The target is the urease accessory protein UreD from Actinomycetes, possibly a single domain of it.

Target sequence: MTAHTLTTTPTRRPPGLYADVRDRPHSLRGTARITAIAEAGATRLSDLHGDGPLDPRRLRPRGAQARVCVVGAMNAPHNGDHLRIEVTVGPGADLRVTSATATVALPSPTPAPATLELFFSIAESARLHWLPKPLISAAGSDLHQETRIDLAPTARLLLSEHQILGRAHETTGRLTNRLTVQRCGRTLLDQRTAYGPGAPCWDGPAVLADYRTIGQLLLIDPTIQHPSEARLLDDDPARGHAVITPLPGPGRLLTAVAPDAAALRRHLYLGLENQTGESR

Starting minibinder sequence: MDFRNRIILPDGTTLDIRDIDGRLAETPNYRVYYVRQAGTLLLQIFDRRPDPDDPDDPRWAAKLLIVPAELLANPESIIVVDPRRGDIRTVR

The predicted pose of the binder on its target:
């Protein structure tokens, strides 16, 4: 036991990208940036910047649409981490962002929660498809996720969220979310949810009951001219519940809860198919 | 399914779902969509009230709530809903 050896390590962290997560202190901080601009009838990625465990990578474009995959959030987020992804879609640009694997929120010795911030700005005549793999809330984790979206009047958005509460045979961590969508300087949606230990009423029969998967699909499309009625996507309650509703603007919100990931994927797939069919 | 229960929101607003099936109910503070699914009632509630902790941030808080069949079993029961907390209970 050599206490003097343990006290000589430098404590100052350099800013910027991190090459190896194992070299981090108890708290990791990182901001990734994706900027898409319209150019010559296509979309160019003018900024594609990774930071720490956040590694956005360019994929082959499809037509005018640029495509990005966020790869390998290895060991992130752990409790105490502060991660941010900033996406800017410039006028007339068309961007699709996916992820390679599920994001797993994990415990750590620190008592502080992790934060994951997703800040999107979508300009006039621009489109963002945000279609990540699921977020898994592992036992002992505590994650605060915030998604903030600013839309120009003619902006389009397709956003999916998949949340899995606990791995197989595992109790969930604590997951709090805020999804805020502003359009034309007015709030279109401000949704707050909380699940897991310490969250009031989170597993009550009116909220999740025994379901441990939650999904949403948010479509904003300025060509939607009148609200539709709410409807079911799947009438079989054995697969959970999924409802599409109008928004107080040019959009629709699918909300789903399901007994397992396969049932949830079915709800979200049917939602995507329904939105595509209506647009034509 | 014939749902006869009344739904009470935090501002005292009362929705009578007997006369509405899968429809919009709109009040100054709320926009409510509801959909029947077998013996349950699904409520998608948009709460338009400002956040009391941030009065300059007007809300369109969306919450999907599931009214389970046992709460609907007595058609004379009143369903009290707190959409911000996601809390549903009956008043006897």
């Amino acid at each position: 036991m050599t206490a003097h050896t343990l006290t000589t390590t430098p404590t100052r962290r350099p800013p910027g990208l991190y090459a190896d997560v194992r070299d981090r202190p108890h708290s990791l901080r990182g901001t990734a940036r994706i900027t898409a601009i319209a150019e010559a009838g296509a979309t160019r990625l003018s900024d594609l910047h990774g930071d720490g465990p956040l590694d956005p990578r360019r994929l082959r474009p499809r037509g005018a649409q640029a495509r990005v995959c966020v790869v390998g959030a290895m060991n992130a987020p752990h409790n105490g981490d502060h991660l941010r992804i900033e996406v800017t879609v410039g006028p007339g640009a068309d961007l699709r962002v996916t992820s390679a694997t599920a994001t797993v929120a994990l415990p750590s010795p620190t008592p502080a929660p992790a934060t994951l911030e997703l800040f999107f700005s979508i300009a006039e005549s621009a489109r963002l498809h945000w279609l990540p793999k699921p977020l898994i809330s592992a036992a002992g984790s505590d994650l605060h996720q915030e998604t903030r979206i600013d839309l120009a009047p003619t902006a389009r958005l397709l956003l999916s969220e998949h949340q899995i509460l606990g791995r197989a045979h595992e109790t969930t961590g604590r997951l709090t979310n805020r999804l805020t969508v502003q359009r034309c300087g007015r709030t279109l949606l401000d949704q707050r949810t909380a699940y897991g230990p310490g969250a009031p009423c989170w597993d009550g029969p009116a909220v999740l009951a025994d379901y441990r998967t939650i999904g949403q699909l948010l479509l904003i499309d300025p060509t939607i001219q009148h609200p539709s009625e709410a409807r079911l996507l799947d009438d079989d309650p054995a697969r959970g519940h999924a409802v599409i509703t109008p928004l107080p603007g040019p959009g629709r919100l699918l909300t789903a809860v399901a007994p397992d990931a396969a049932a949830l994927r079915r709800h979200l797939y049917l939602g995507l198919e329904n939105q595509t069919g209506e647009s034509r | 399914m014939d749902f006869r229960n009344r739904i009470i929101l935090p501002d005292g607003t009362t929705l009578d779902i007997r006369d509405i099936d899968g429809r919009l109910a709109e009040t100054p503070n709320y926009r409510v969509y509801y959909v029947r699914q077998a013996g349950t009632l699904l409520l998608q509630i948009f709460d338009r009230r400002p956040d009391p902790d941030d009065p300059d941030d007007p809300r369109w808080a969306a919450k999907l709530l599931i009214v389970p069949a046992e709460l609907l079993a007595n058609p004379e029961s009143i369903i009290v809903v707190d959409p911000r907390r996601g809390d549903i209970r009956t008043v006897r």

Every structure and effect reported here was computed, not measured.

Once Leu71Phe was introduced, the predicted interaction with the target strengthened, and this variant became the reference. Binder position 71 sat in a helix, where neither leucine nor phenylalanine made steady contact with the target, so the contacts did not explain the gain.

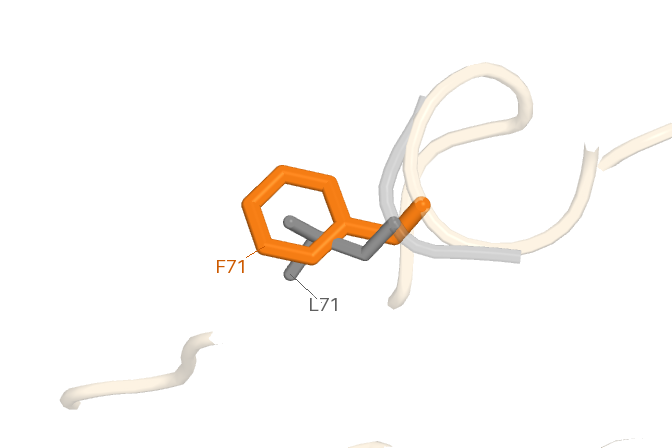
Leu71Phe, with no target residue near enough to draw; close-ups show the old side chain in gray, the new in orange and target residues in blue. Each close-up shows one of several predicted models, with close polar atoms joined by dashes; a bond that most other predictions lack is treated as absent in the text.

Following Gly22Asn/Ile66Met, the target was predicted to be bound far worse than by the reference, and no reliable complex emerged. The binder's loop residue Gly22 had only grazed target Glu229 and Ala230. Its strand residue Ile66 had lain against target Ala206 and His241, with a backbone hydrogen bond to Ala206. Flexible methionine may have fitted less snugly, or the loop may have needed glycine.

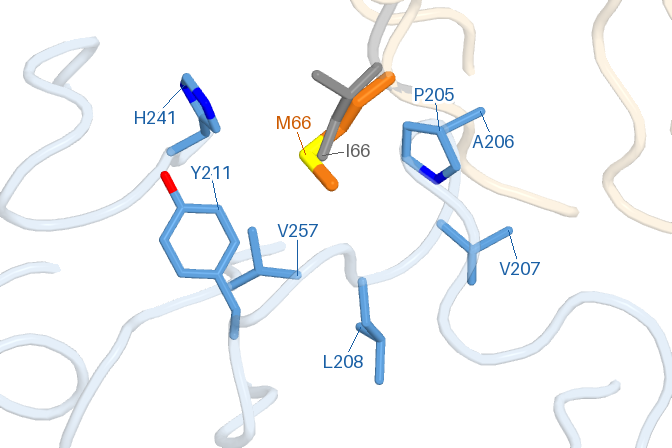
Ile66Met, with target Ala206, His241 and nearby residues.

The Arg31Glu/Leu42Phe variant was dropped: modelled binding was far worse, with no dependable placement on the target. Both swaps lay in binder strands. Arg31 had brushed target Leu247 and Pro248, while Leu42 had rested on target His241. A rigid ring might have crowded that spot, although the charge reversal at 31 could also have been responsible.

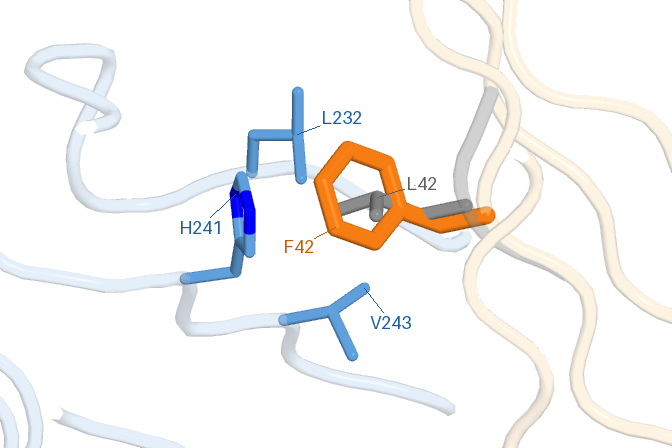
Leu42Phe, with target Leu232, His241 and Val243.

In comparison to the reference, the binder carrying Leu9Phe/Lys63Glu showed a large loss of predicted affinity, and its position on the target became uncertain. Neither original strand residue had touched the target consistently, so lost contacts offered no explanation. A disturbance of the binder's own sheet was one possibility.

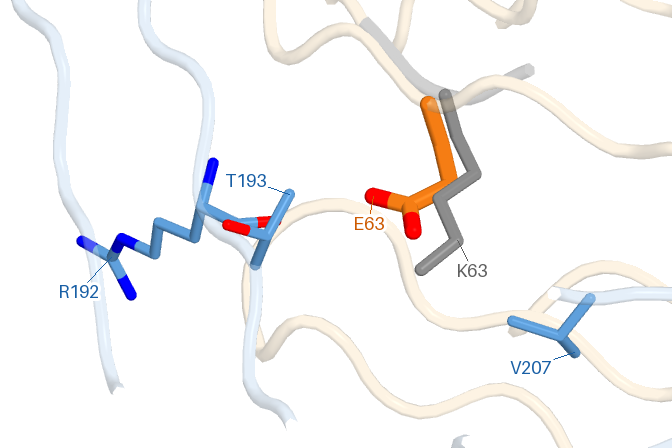
Lys63Glu, with target Arg192, Thr193 and Val207.

With Asp51Tyr/Trp60Met, the modelled association seemed to hold, and the reference was retained. In a binder loop, Asp51 had formed a salt bridge with target Arg192. Tyrosine instead leaned on that arginine and hydrogen-bonded to the backbone of target Asp190 and Arg192, while binder Asp53 took over the bridge. Met60 kept tryptophan's contact with target Pro248 and its backbone bond to Asp190, trading Thr187 for Leu188. These substitute contacts probably offset the losses.

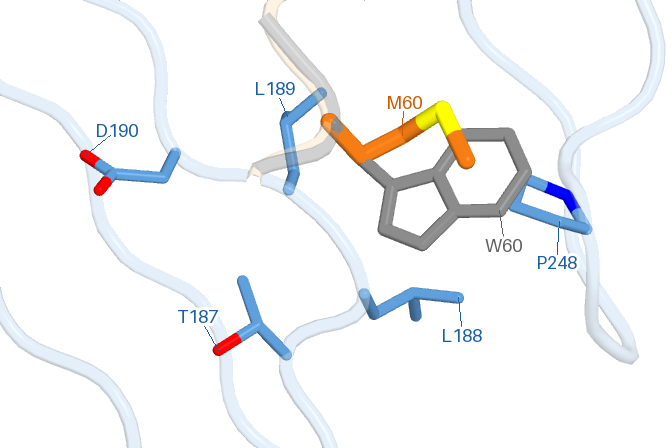
Trp60Met, with target Thr187, Leu188, Asp190 and Pro248.

Once Arg36Ile/Trp60Gln was introduced, the predicted interaction weakened sharply, leaving no trustworthy arrangement of the two chains. Binder Arg36, in a strand, had scarcely reached target Leu232, whereas Trp60 had covered target Thr187 and Pro248. Given that methionine was tolerated, position 60 may have needed a nonpolar side chain, though the swap at 36 was not tested separately.

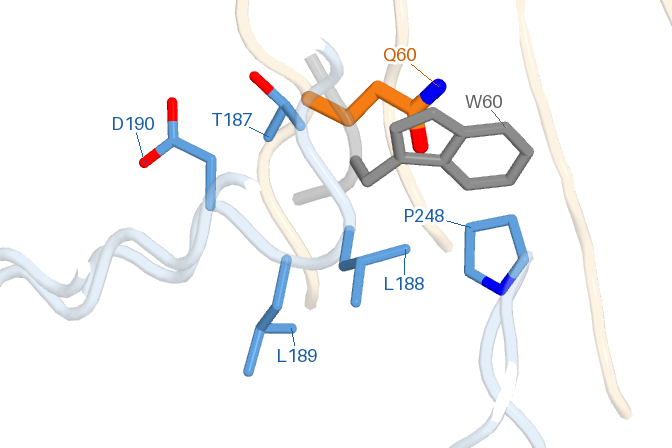
Trp60Gln, with target Thr187, Leu188, Asp190 and Pro248.

Following Leu64Ile/Asp87Phe, computed binding was far worse than for the reference, and the binder found no convincing position. In the binder's strands, Leu64 had pressed against target Val243 and Thr255, and Asp87 against target Cys201. Isoleucine branches closer to the backbone and may have filled leucine's space poorly, but the bulky ring at 87 was also a suspect.

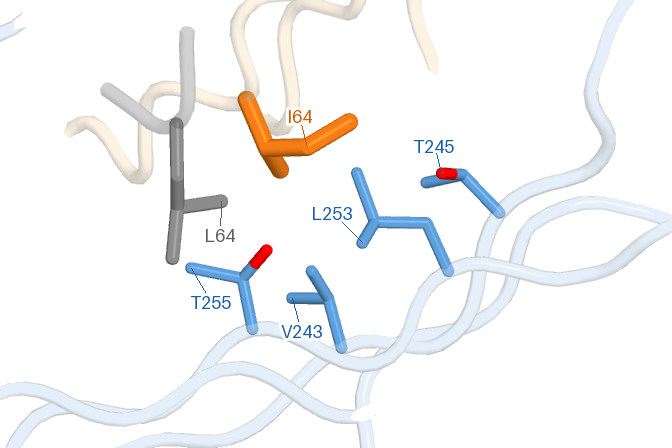
Leu64Ile, with target Val243, Thr245, Leu253 and Thr255.

The Asp57Ala/Ala61Lys variant gave no clear predicted gain or loss and was not kept. Binder loop position 57 remained marginal, skimming target Arg192 in place of Thr187, which binder Pro58 now contacted. Strand position 61 lost its backbone hydrogen bond to target Asp190 and brought a positive charge near Arg192. Both drawbacks were apparently small or compensated.

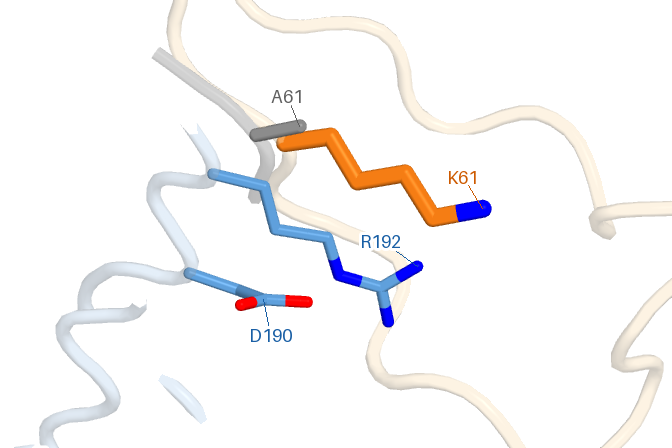
Ala61Lys, with target Asp190 and Arg192.

In comparison to the reference, the binder carrying Gln44Arg/Ile78Asp showed a gain in predicted affinity, and it became the new reference. Binder Gln44, in a strand, had touched target Thr245 and hydrogen-bonded to Thr255. The longer arginine hydrogen-bonded to both threonines and to the backbone of target Leu253, while lying against Thr245 and Leu253. Binder Phe46, Lys63 and Phe71 picked up target Pro248, Thr193 and Pro205, respectively, although binder Trp60 lost its hold on Asp190 and Pro248. Position 78 made no steady contact before or after, so arginine's reach and hydrogen-bond donors were the likelier cause.

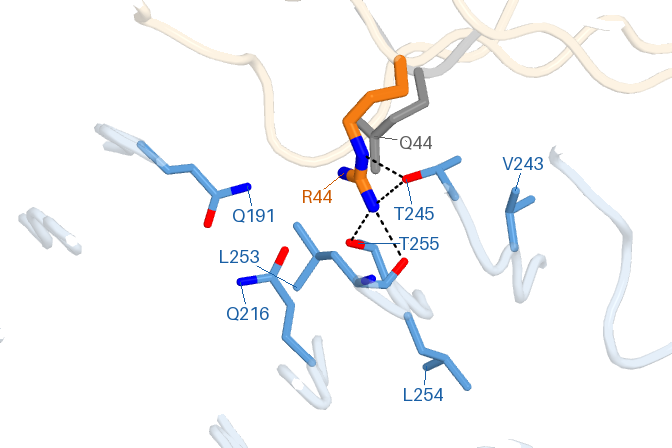
Gln44Arg, with target Thr245, Leu253, Thr255 and nearby residues.

With Ile66Trp, the modelled association seemed to deteriorate greatly, and the swap was discarded. Tryptophan kept the backbone bond to target Ala206 and the contact with His241, but gave up packing against Ala206 and extended to Ala242, Val243 and Val257. Binder Gln37 lost its hydrogen bonds to target Gly240 and His241, and the backbone pairing with target Asp190 moved from binder Ala61 to Trp60 and Ala62. The large ring probably displaced neighbours from a site better suited to compact isoleucine.

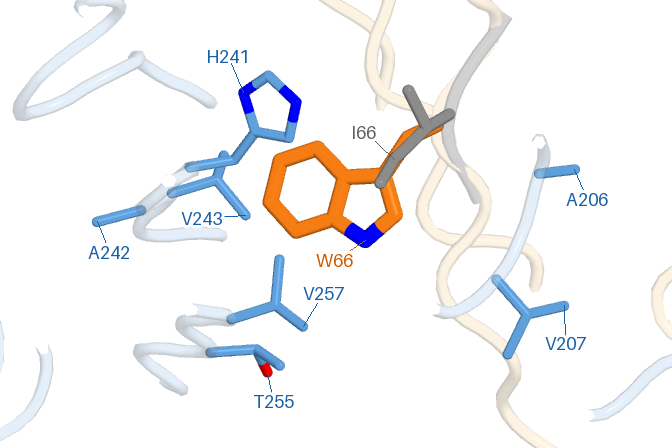
Ile66Trp, with target Ala206, His241, Ala242, Val243 and Val257.

Once Val35Ala/Arg44Lys was introduced, the predicted interaction weakened drastically, and no credible complex remained. Binder Val35, in a strand, had nestled against target Ala230, Arg231 and Leu232, a surface that alanine would cover less well. Lysine preserved the charge at 44 but lacked arginine's broad guanidinium group, which had linked target Thr245, Leu253 and Thr255. Either change could have accounted for the loss.

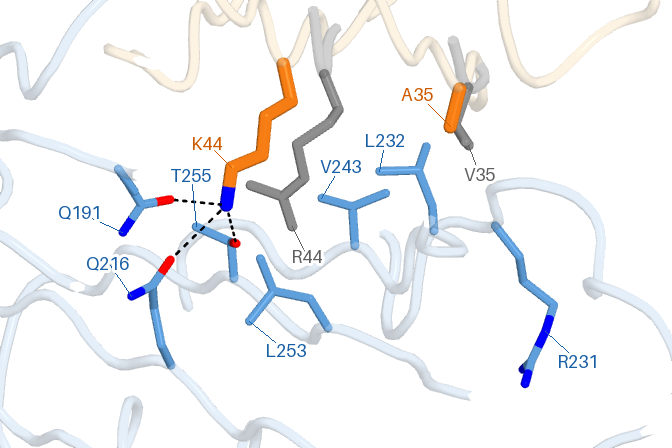
Val35Ala/Arg44Lys, with target Arg231, Leu232, Leu253, Thr255 and nearby residues.

Following Leu64Phe/Arg84Ala, the target was predicted to be bound better than by the reference, and both swaps were carried forward. Binder Phe64 met the same target residues as leucine, Val243 and Thr255, perhaps covering them more fully with its flat ring. Loop position 84 had no lasting target contact in either form. Binder Asp57 gained hydrogen bonds to target Thr187, and Trp60 replaced Arg59 against that residue, while binder Asp51 and Asp54 lost their salt bridges to target Arg192. Neither swap could be credited alone.

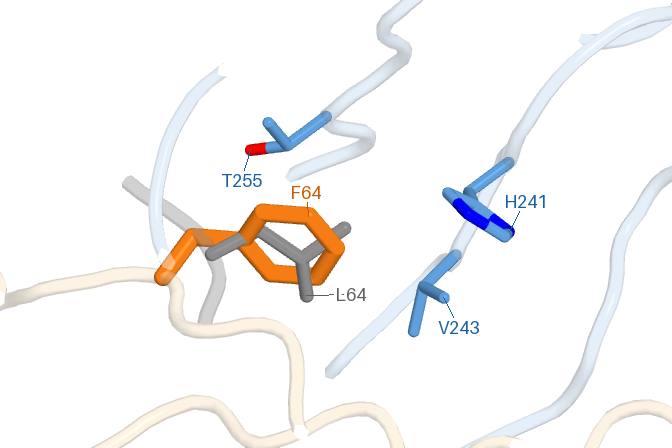
Leu64Phe, with target His241, Val243 and Thr255.

The Ala62Leu/Arg85Tyr variant was dropped, as it was predicted to bind worse. Binder Leu62 kept the strand's backbone bond to target Asp190 and added contacts with Leu189 and Gln191. Binder Tyr85 settled on target Pro200, which the loop's arginine had only grazed, and binder Leu65 and Asp87 gained contacts around target Ala206. However, binder Tyr33 and Val35 lost target Ala230, and Val35 also lost Arg231. The added bulk may have tilted the binder away from that loop.

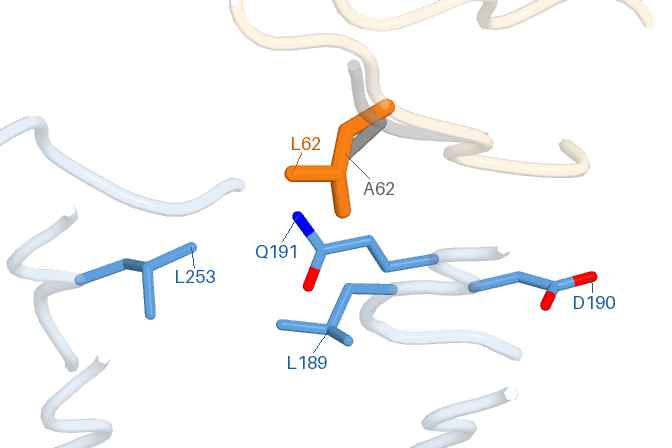
Ala62Leu, with target Leu189, Asp190, Gln191 and Leu253.

In comparison to the reference, the binder carrying Arg44Asp showed a large loss of predicted affinity and was set aside. The short aspartate still touched and hydrogen-bonded to target Thr245 but no longer engaged Leu253 or Thr255. Binder Gln37 lost its bond to target Gly240 and Phe46 left target Pro248, while Leu65 gained target Ala206. This single swap supported the inference that the site favored a long hydrogen-bond donor.

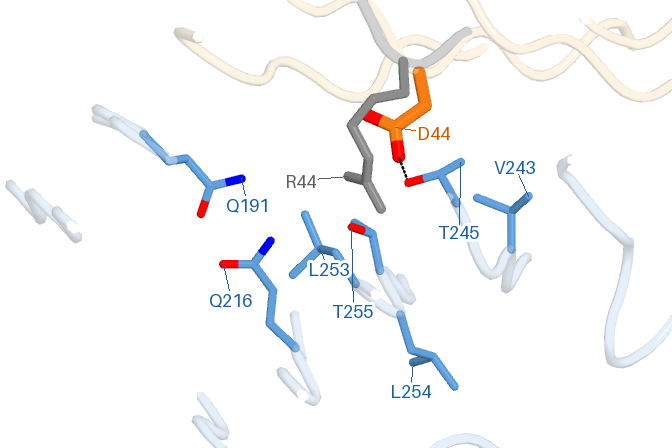
Arg44Asp, with target Thr245, Leu253, Thr255 and nearby residues.

The best design carried Gln44Arg/Leu64Phe/Leu71Phe/Ile78Asp/Arg84Ala. Its modelled interface was confident, and its predicted binding was far better than that of the starting design.

Final sequence: MDFRNRIILPDGTTLDIRDIDGRLAETPNYRVYYVRQAGTLLLRIFDRRPDPDDPDDPRWAAKFLIVPAEFLANPESDIVVDPARGDIRTVR

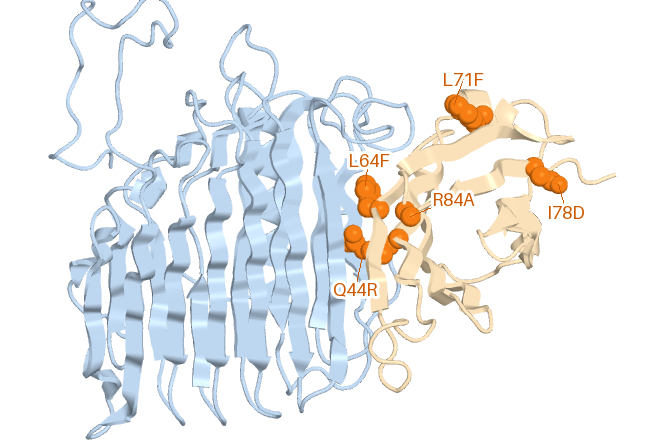
The whole final complex, with the target in pale blue, the binder in pale orange and side chains that differ from the start as orange spheres.

The predictions favored a binder sheet that covered the target's Val243, Thr245, Leu253 and Thr255 with a mix of packing and hydrogen bonds. The clearest preferences were arginine at binder position 44, reaching both threonines and the Leu253 backbone, and compact isoleucine at 66, against target Ala206 and His241. Phenylalanine was favored at 71, near target Pro205, and probably at 64, over Val243 and Thr255.

Around this centre, the favored design kept binder Tyr33 and Val35 against the target's Ala230 loop, Gln37 bonded to Gly240 and His241, Leu42 on His241 and Val243, and Phe46 on Leu247 and Pro248. Binder positions 60 and 62 paired with the backbone of target Asp190, and paired swaps suggested a large nonpolar side chain at 60 and a small one at 62. Salt bridges to target Arg192 appeared dispensable.

The predictions argued most directly against aspartate at binder position 44 and tryptophan at 66. Lysine at 44, alanine at 35, phenylalanine at 42, glutamine at 60, isoleucine at 64 and methionine at 66 were also suspect, though each was tested only alongside another swap. Added bulk was disfavored when its new contacts came at the expense of the target loops around Ala230 and Gly240.